The target is a DUF7693 domain-containing protein from Pseudomonas.

Target sequence: MTNDRFLTAREVYQLLKDIALGVQLLRKAGQRGWSGEGSGAVALDVEGWRLVLYNELGHLDHCSECTSPEGRRGDHERWARFGTDPTQLLSQWERGQLERLLQAL

Starting design, an 87-residue minibinder: SSEEEEELIRRYRESVKEIADFMVDLIAELKKLKAAGGAGEERRERLESAFFPAKRDLEEIYEEAKDDPEVFKMIADLQKRLREALQ

Co-folded model of the target and the binder:
């Protein structure tokens, strides 16, 4: 059995794509929203997933961390060791769609 | 300039490809929902509403770049796939 505790960048990308499609419902999890608060990390709930996305001046910059409903985890530093980030796997159109959903929160 | 026009057309082709891939995935999700016996009216409406920004963006690209044979063909192929999937 491989290490089941690690959440790969591709697995988180699939979650992000499901949000963009409307398959998974995105909600704020903390007090900080996406709009009107400058740059910073935004905590989100996605039907049992915990997702932290970094807002850089209104744009989706990277995924800071993610935890699956089963407790598998990934974070920016770990993904960066492999030269990856879940948000960089998004097409430009998928990224734009996700940003539109984030701005609507 | 000719270089700027060529870059713009390449960007349109890439955008159509990205939107088409998204719409194909969206249709696949709608088919799964339909096969499951019509679960959740709210979920179906949310999936269907995701077509609006995709359709709007494709219409804009079509008006700007339909003279490019690749863009025209890609959009025509996608429209056929959408009609077949939504019957």
């Amino acid at each position: 059995m491989t290490n089941d505790r690690f959440l790969t960048a591709r697995e988180v990308y699939q979650l992000l794509k499901d949000i963009a499609l409307g398959v998974q419902l995105l909600r704020k999890a903390g007090q900080r929203g996406w709009s009107g608060e400058g740059s910073g990390a935004v905590a989100l709930d996605v039907e049992g997933w915990r997702l932290v996305l970094y807002n850089e001046l209104g744009h989706l910059d990277h995924c800071s961390e993610c935890t699956s409903p089963e407790g598998r985890r990934g974070d920016h530093e770990r993904w960066a060791r492999f030269g990856t980030d879940p948000t960089q796997l998004l097409s430009q159109w998928e990224r734009g769609q996700l940003e539109r959903l984030l701005q609507a929160l | 300039s000719s270089e700027e026009e060529e870059e713009l057309i390449r960007r349109y082709r890439e955008s159509v490809k990205e939107i088409a891939d998204f719409m194909v995935d969206l249709i696949a999700e709608l088919k799964k929902l339909k096969a499951a016996g019509g679960a959740g009216e709210e979920r179906r409406e949310r999936l269907e509403s995701a077509f609006f920004p995709a359709k709007r963006d494709l219409e804009e690209i079509y008006e700007e770049a339909k003279d490019d044979p690749e863009v025209f063909k890609m959009i025509a192929d996608l429209q056929k796939r959408l009609r077949e999937a939504l019957q």

Every structure and binding effect described here is predicted by computation, not measured in a laboratory.

## Design 1: I19V, F22L and L47S

Against the target, the variant with I19V, F22L and L47S is predicted to perform far worse than its parent, the starting design. In the parent, Ile19 on the binder's first helix rests against target Trp93, and Phe22 nestles among target Ala20, Leu21, Trp93 and Gln97. On the second helix, Leu47 covers the target loop at Gly22 and Val23.

All three replacements are smaller, and serine is polar too. The variant cannot be placed reliably on the target, plausibly because so much hydrophobic surface goes at once.

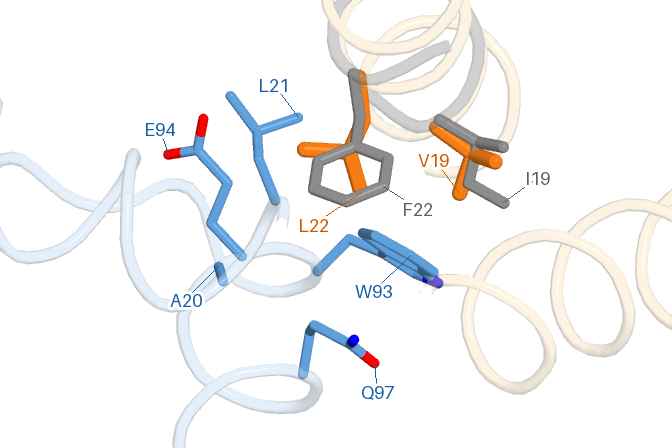
F22L and I19V, overlaid on the parent's pose near target Ala20, Leu21, Trp93 and Gln97, with old side chains in gray, new ones in orange and target residues in blue. Dashes in these pictures mark polar contacts in a single prediction; the description keeps to bonds found in a majority of the models.

## Design 2: R56Y

For R56Y, the predicted effect on binding is strongly unfavorable. Arg56, on the binder's second helix, sits close to target Arg100. Replacing one of two neighboring positive charges might be expected to help, yet the tyrosine variant has no dependable bound structure. The contacts do not explain why.

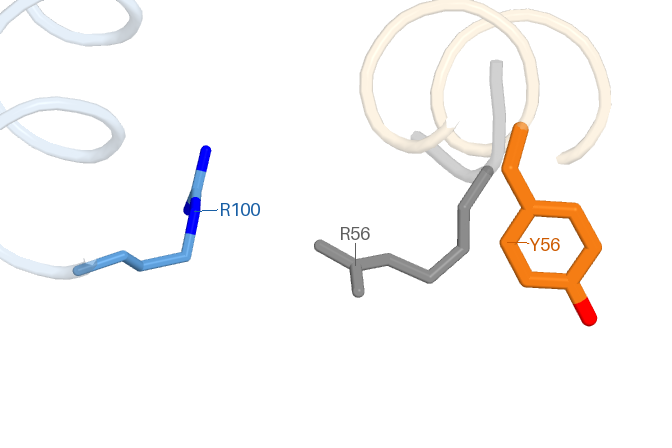
R56Y, overlaid on the parent's pose beside target Arg100.

## Design 3: E18P, I19E and D25E

Together, E18P, I19E and D25E appear highly detrimental to predicted binding. All three lie on the binder's first helix. Glu18 touches target Ser91 and hydrogen-bonds to the backbone of Trp93, while Ile19 leans on that same tryptophan. Asp25 forms a salt bridge with target Lys17 and contacts Leu21.

No clear binding mode survives. Proline cannot make glutamate's hydrogen bond and tends to disrupt helices, and I19E puts a charge into a hydrophobic contact. Either could hurt, as could the longer side chain at 25.

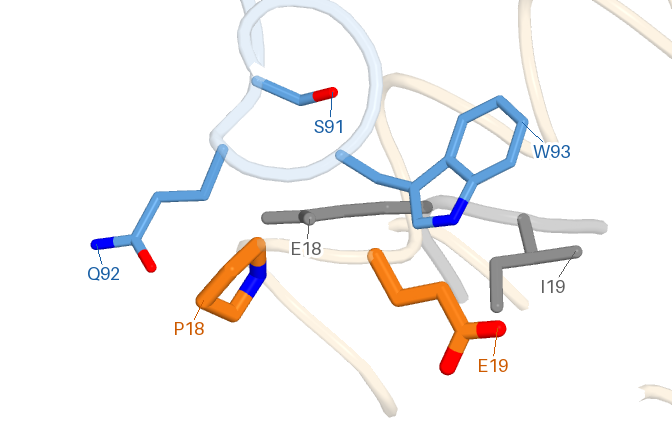
E18P and I19E, overlaid on the parent's pose near target Ser91, Gln92 and Trp93.

## Design 4: I19L, D25E and R43H

With I19L, D25E and R43H, the modelled complex weakens sharply. The first two edits are conservative, reshaping the side chain against target Trp93 and lengthening the one paired with Lys17. The third removes the binder's Arg43, on the second helix, which hydrogen-bonds to the backbone of target Val23 and forms a salt bridge with Glu47.

Histidine is shorter and mostly uncharged, so it would struggle to do both jobs. With the variant's position on the target uncertain, that remains only one possible cause.

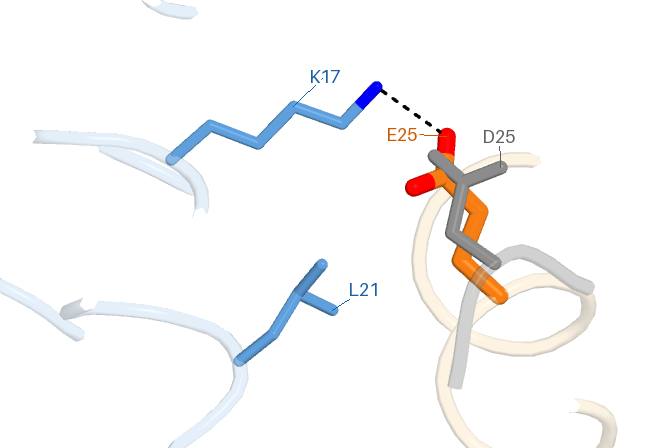
D25E with target Lys17 and Leu21.

## Design 5: Y12N, D25E and P53A

The variant carrying Y12N, D25E and P53A is predicted to be a much weaker binder than the parent. Tyr12, on the binder's first helix, has no consistent contact with the target, and Pro53, on the second, only grazes target Trp93, Gln97 and Arg100. Of the three, just Asp25 has a firm interface role, through its salt bridge to Lys17.

The new design finds no convincing placement. Losing a large aromatic residue or a proline could alter the binder's own shape, but those effects cannot be separated from D25E.

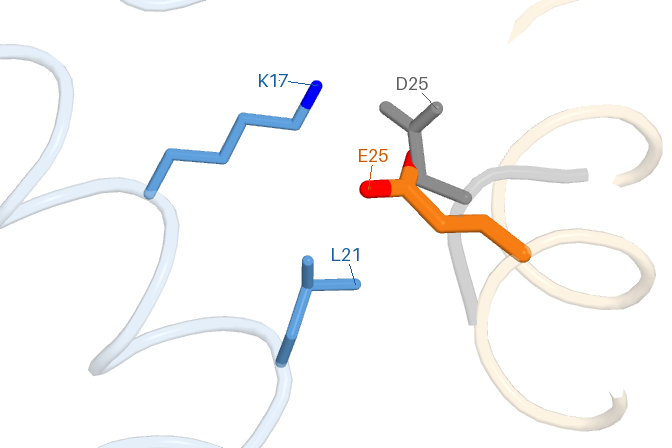
D25E beside target Lys17 and Leu21.

## Design 6: F22W, R43Y and P53H

Introducing F22W, R43Y and P53H greatly lowers the binder's predicted affinity. Each brings in a bulky ring, and the resulting complex is too uncertain to read contacts from. Tryptophan may be too large for the space Phe22 fills between target Leu21 and Trp93. Tyrosine cannot reproduce Arg43's salt bridge to target Glu47, and histidine might crowd the surface near Gln97 that Pro53 skims.

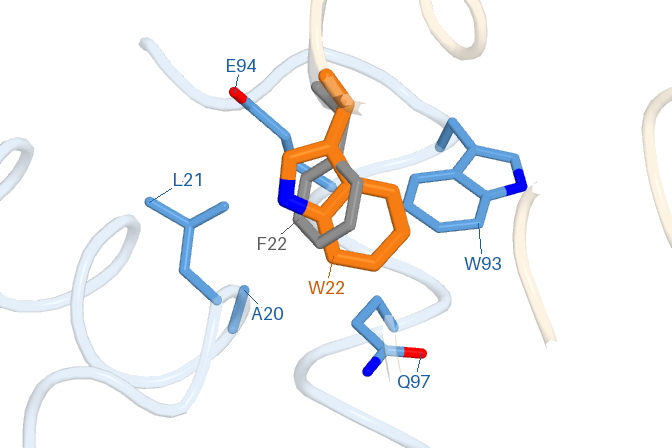
F22W, overlaid on the parent's pose among target Ala20, Leu21, Trp93, Glu94 and Gln97.

## Design 7: I9R, I19L and L26N

The I9R, I19L and L26N variant performs far worse than the parent in the predictions. Along the binder's first helix, Ile9 makes no lasting target contact, Ile19 meets target Trp93, and Leu26 lies against target Leu21.

Polar asparagine is a poor chemical match for a leucine partner, and arginine at 9 could disturb the binder's own packing. Both are inferences, since the variant has no trustworthy bound arrangement. The starting design remains the parent.

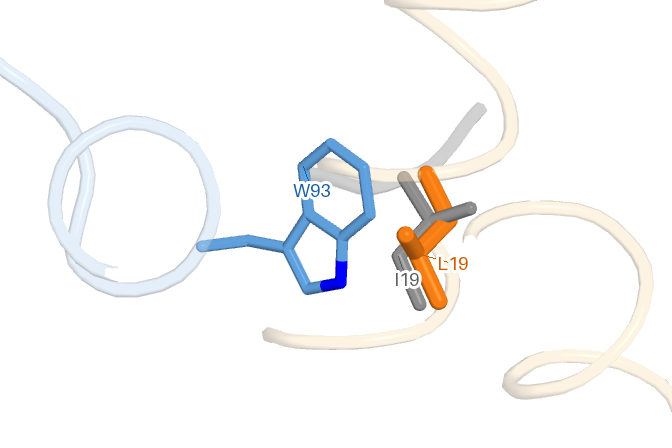
I19L, overlaid on the parent's pose next to target Trp93.

## Design 8: E70V

The computed verdict on E70V is strongly favorable. Position 70 is on the binder's third helix, and neither glutamate nor valine holds a contact with the target there. The differences show up on the second helix. Binder Arg46 trades its packing against target Gly22 for a hydrogen bond to that residue's backbone and gains a salt bridge with Glu47. Binder Leu47 now reaches target Leu21.

The effect is presumably indirect, perhaps a small change in how the helices settle, though the contacts do not reveal the route. E70V is carried forward in the new parent.

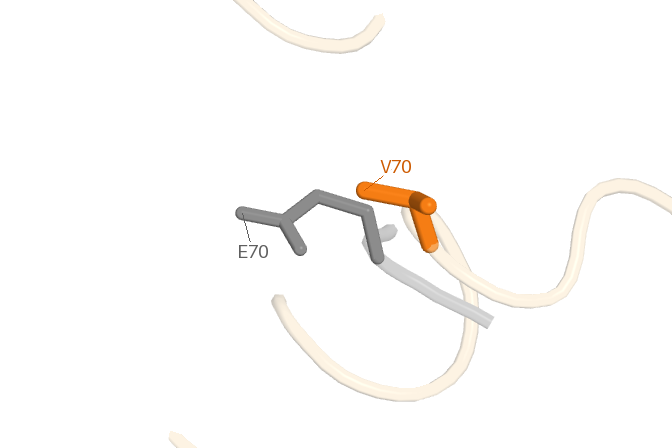
E70V, with no target residue near enough to be drawn.

## Design 9: P53S

P53S appears very detrimental to predicted binding. The binder's Pro53 only brushes target Trp93, Gln97 and Arg100, yet with serine there the binder has no well-defined position on the target. Such light contacts do not account for so large a drop. Proline constrains the backbone, so the edit may change how the second helix sits in this particular parent.

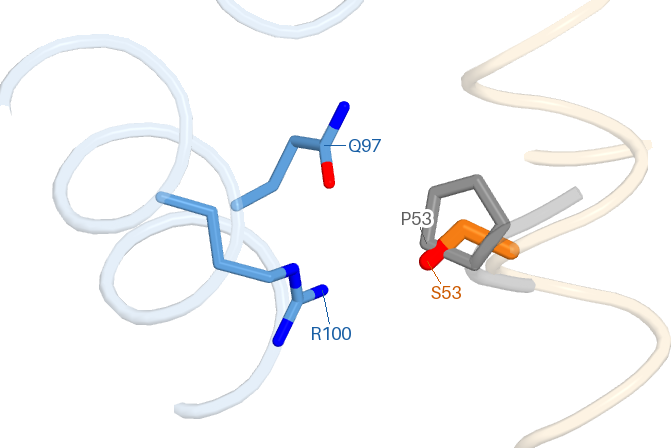
P53S near target Gln97 and Arg100.

## Design 10: D25E

With D25E alone, the predicted complex becomes much weaker. The binder's Asp25 pairs with target Lys17 and lies against Leu21. Glutamate keeps the charge and adds just one methylene group, but the variant cannot be positioned with any certainty.

The shorter acid may suit the local geometry better in this parent. D25E could therefore have contributed to the losses in designs 3, 4 and 5, although those have a different parent.

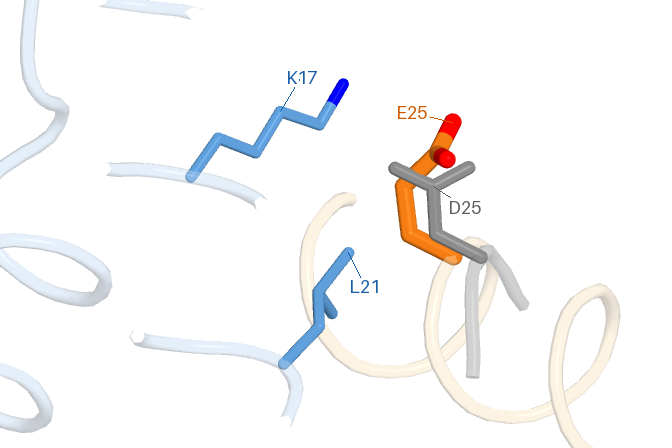
The D25E edit near target Lys17 and Leu21.

## Design 11: S15L, P53S and D57G

The variant combining S15L, P53S and D57G is predicted to be a stronger binder than the parent. On the binder's first helix, Ser15 has no regular target contact, whereas Leu15 settles against target Gln92 and Trp93. On the second, Ser53 skims Trp93 and Gln97, and Gly57 gives up the hydrogen bond from Asp57 to Trp93, leaving only a faint touch.

Elsewhere, binder Glu18 gains a hydrogen bond to the backbone of target Gln92, Arg43 now leans on Val23, and Arg46 packs against Gly22 again. Binder Leu47 loses its contact with target Leu21, and Arg56 is no longer close to the like charge of target Arg100.

Extra hydrophobic cover for Trp93 is an attractive explanation, but no variant isolates Leu15. P53S, so costly alone, is evidently tolerated in this company. All three edits join E70V in the new parent.

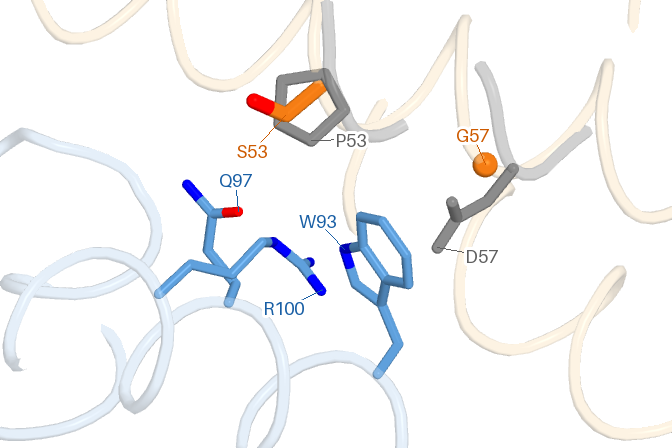
P53S and D57G with target Trp93, Gln97 and Arg100.

## Design 12: L47A

Introducing L47A sharply reduces predicted affinity. The binder's Leu47 covers target Gly22 and Val23, while alanine makes only glancing contact with Leu21 and Gly22. The salt bridge from binder Arg46 to target Glu47 also disappears, as does the contact between binder Ala50 and target Leu21.

This single edit suggests that leucine's bulk helps seat the whole stretch of helix against the loop. The loss in design 1, which includes a small serine here, fits that reading.

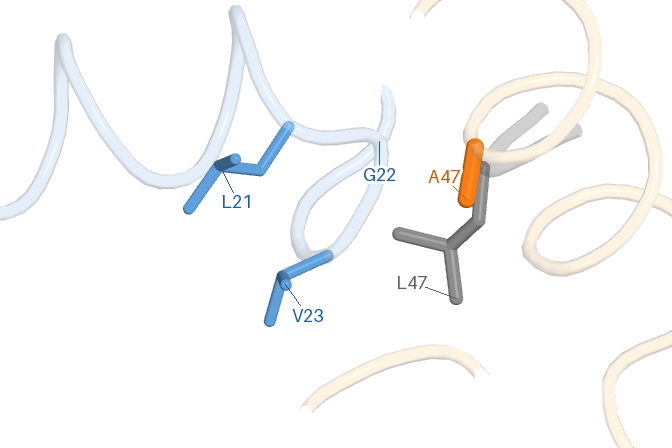
L47A beside target Leu21, Gly22 and Val23.

## Design 13: D25E, L26V and R43K

Against the target, the D25E, L26V and R43K variant is expected to perform about on par with the parent. Binder Glu25 keeps the salt bridge to target Lys17, but loses the contact with Leu21 and comes near the like charge of Glu94. Val26 scarcely reaches Leu21. Lys43 still rests on target Val23 without arginine's backbone hydrogen bond, and binder Leu47 slips off Val23.

These losses cost surprisingly little, and the contacts show nothing that offsets them. Glutamate at 25 can clearly be accommodated in some settings. The parent is kept.

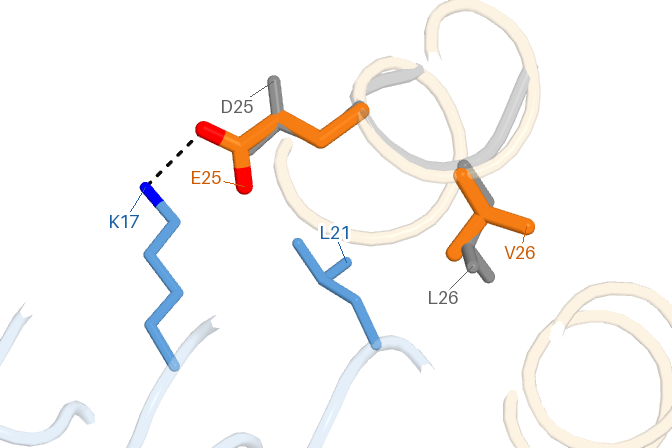
D25E and L26V with target Lys17 and Leu21.

## Design 14: D25E, E29H and A54G

For D25E, E29H and A54G together, the predicted effect is strongly unfavorable. Besides lengthening the acid that faces target Lys17, the edits replace binder Glu29, which lies against target Val23, and Ala54, which just grazes Trp93.

No reliable bound structure emerges. Histidine may fit poorly against Val23, and another glycine close to Gly57 could loosen the second helix, but the causes cannot be untangled.

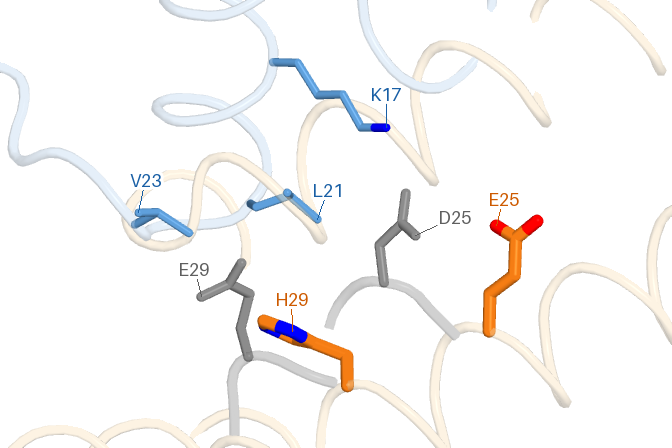
D25E and E29H, overlaid on the parent's pose near target Lys17, Leu21 and Val23.

## Design 15: L33N

L33N appears largely inconsequential for predicted binding. Position 33, on the binder's first helix, makes no sustained target contact as either leucine or asparagine. The switch to a polar side chain seems tolerated there, and the edit is not carried forward.

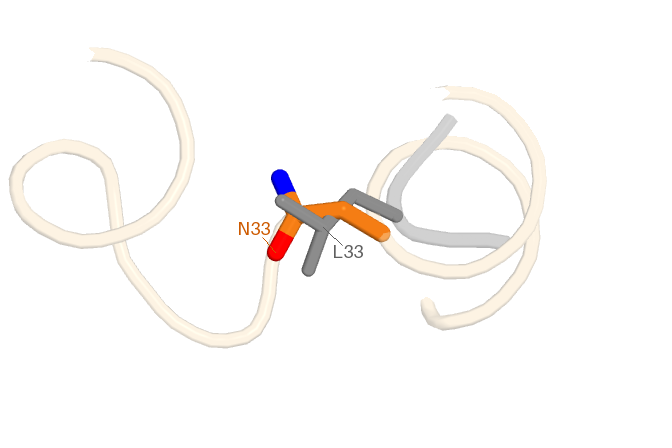
L33N, with no target residue close enough to show.

## Design 16: D25E, L26V and V71A

With D25E, L26V and V71A, the modelled complex weakens. Binder Glu25 retains both the Lys17 salt bridge and the Leu21 contact, but again approaches the negative charge of target Glu94. Val26 stays against Leu21, while binder Leu47 loses target Val23. Position 71, on the third helix, has no stable target contact before or after.

Design 13 shares the first two edits and holds level, so the difference lies in having V71A instead of R43K. Alanine might weaken the binder's internal packing, or Lys43 might compensate for the shared edits. The contacts do not settle it.

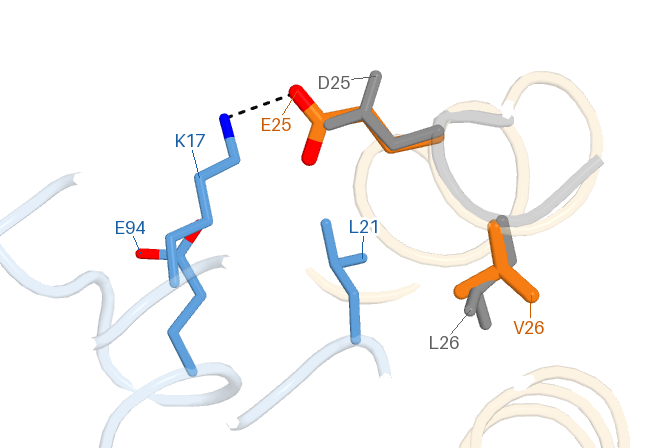
D25E and L26V near target Lys17, Leu21 and Glu94.

## What this target wants

The best overall is design 11, which carries S15L, P53S, D57G and E70V. It is predicted to bind far better than the starting design, with a confidently modelled interface.

Final sequence: SSEEEEELIRRYRELVKEIADFMVDLIAELKKLKAAGGAGEERRERLESAFFSAKRGLEEIYEEAKDDPVVFKMIADLQKRLREALQ

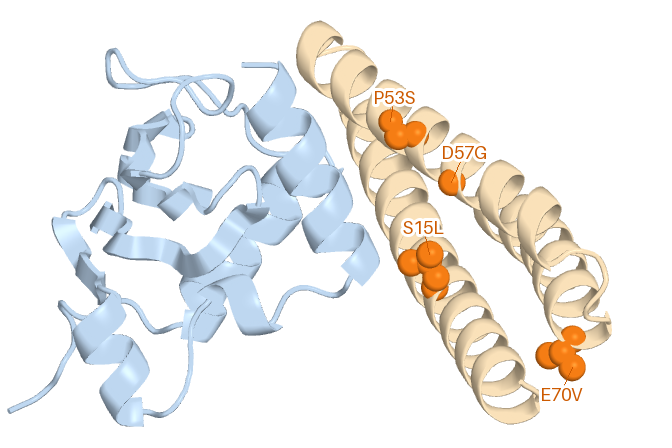
The final complex, with the target in pale blue, the binder in pale orange and the side chains that differ from the start as orange spheres.

The predictions favor hydrophobic cover over two neighboring parts of the target. Around Trp93, the binder supplies Leu15, Ile19 and Phe22, whose ring also reaches Ala20, Leu21 and Gln97. Over target Leu21, Gly22 and Val23, it places Leu26, Leu47 and Ala50, with Glu29 alongside. The evidence for a large nonpolar side chain is clearest at 47. Ile19 and Phe22 are changed only in combinations, all predicted to bind much more weakly, so keeping them is the cautious choice.

Polar side chains complete the modelled interface. Binder Glu18 hydrogen-bonds to the backbone of target Gln92 and Trp93, and Asp25 pairs with Lys17. Arg43 and Arg46 hold the backbone of the target loop, with Arg46 also bridging to Glu47. Lysine at 43 is tolerated in one combination.

The predictions argue against shrinking Leu47 and against lengthening Asp25 to glutamate, which appears in no improved design and can bring its charge near target Glu94. They also discourage tyrosine at 56 and, less directly, proline or polar replacements in the first helix's contact patch. Finally, they favor judging each edit in context: serine at 53 is costly alone but belongs to the best design, and valine at 70 gives a large predicted gain from outside the interface.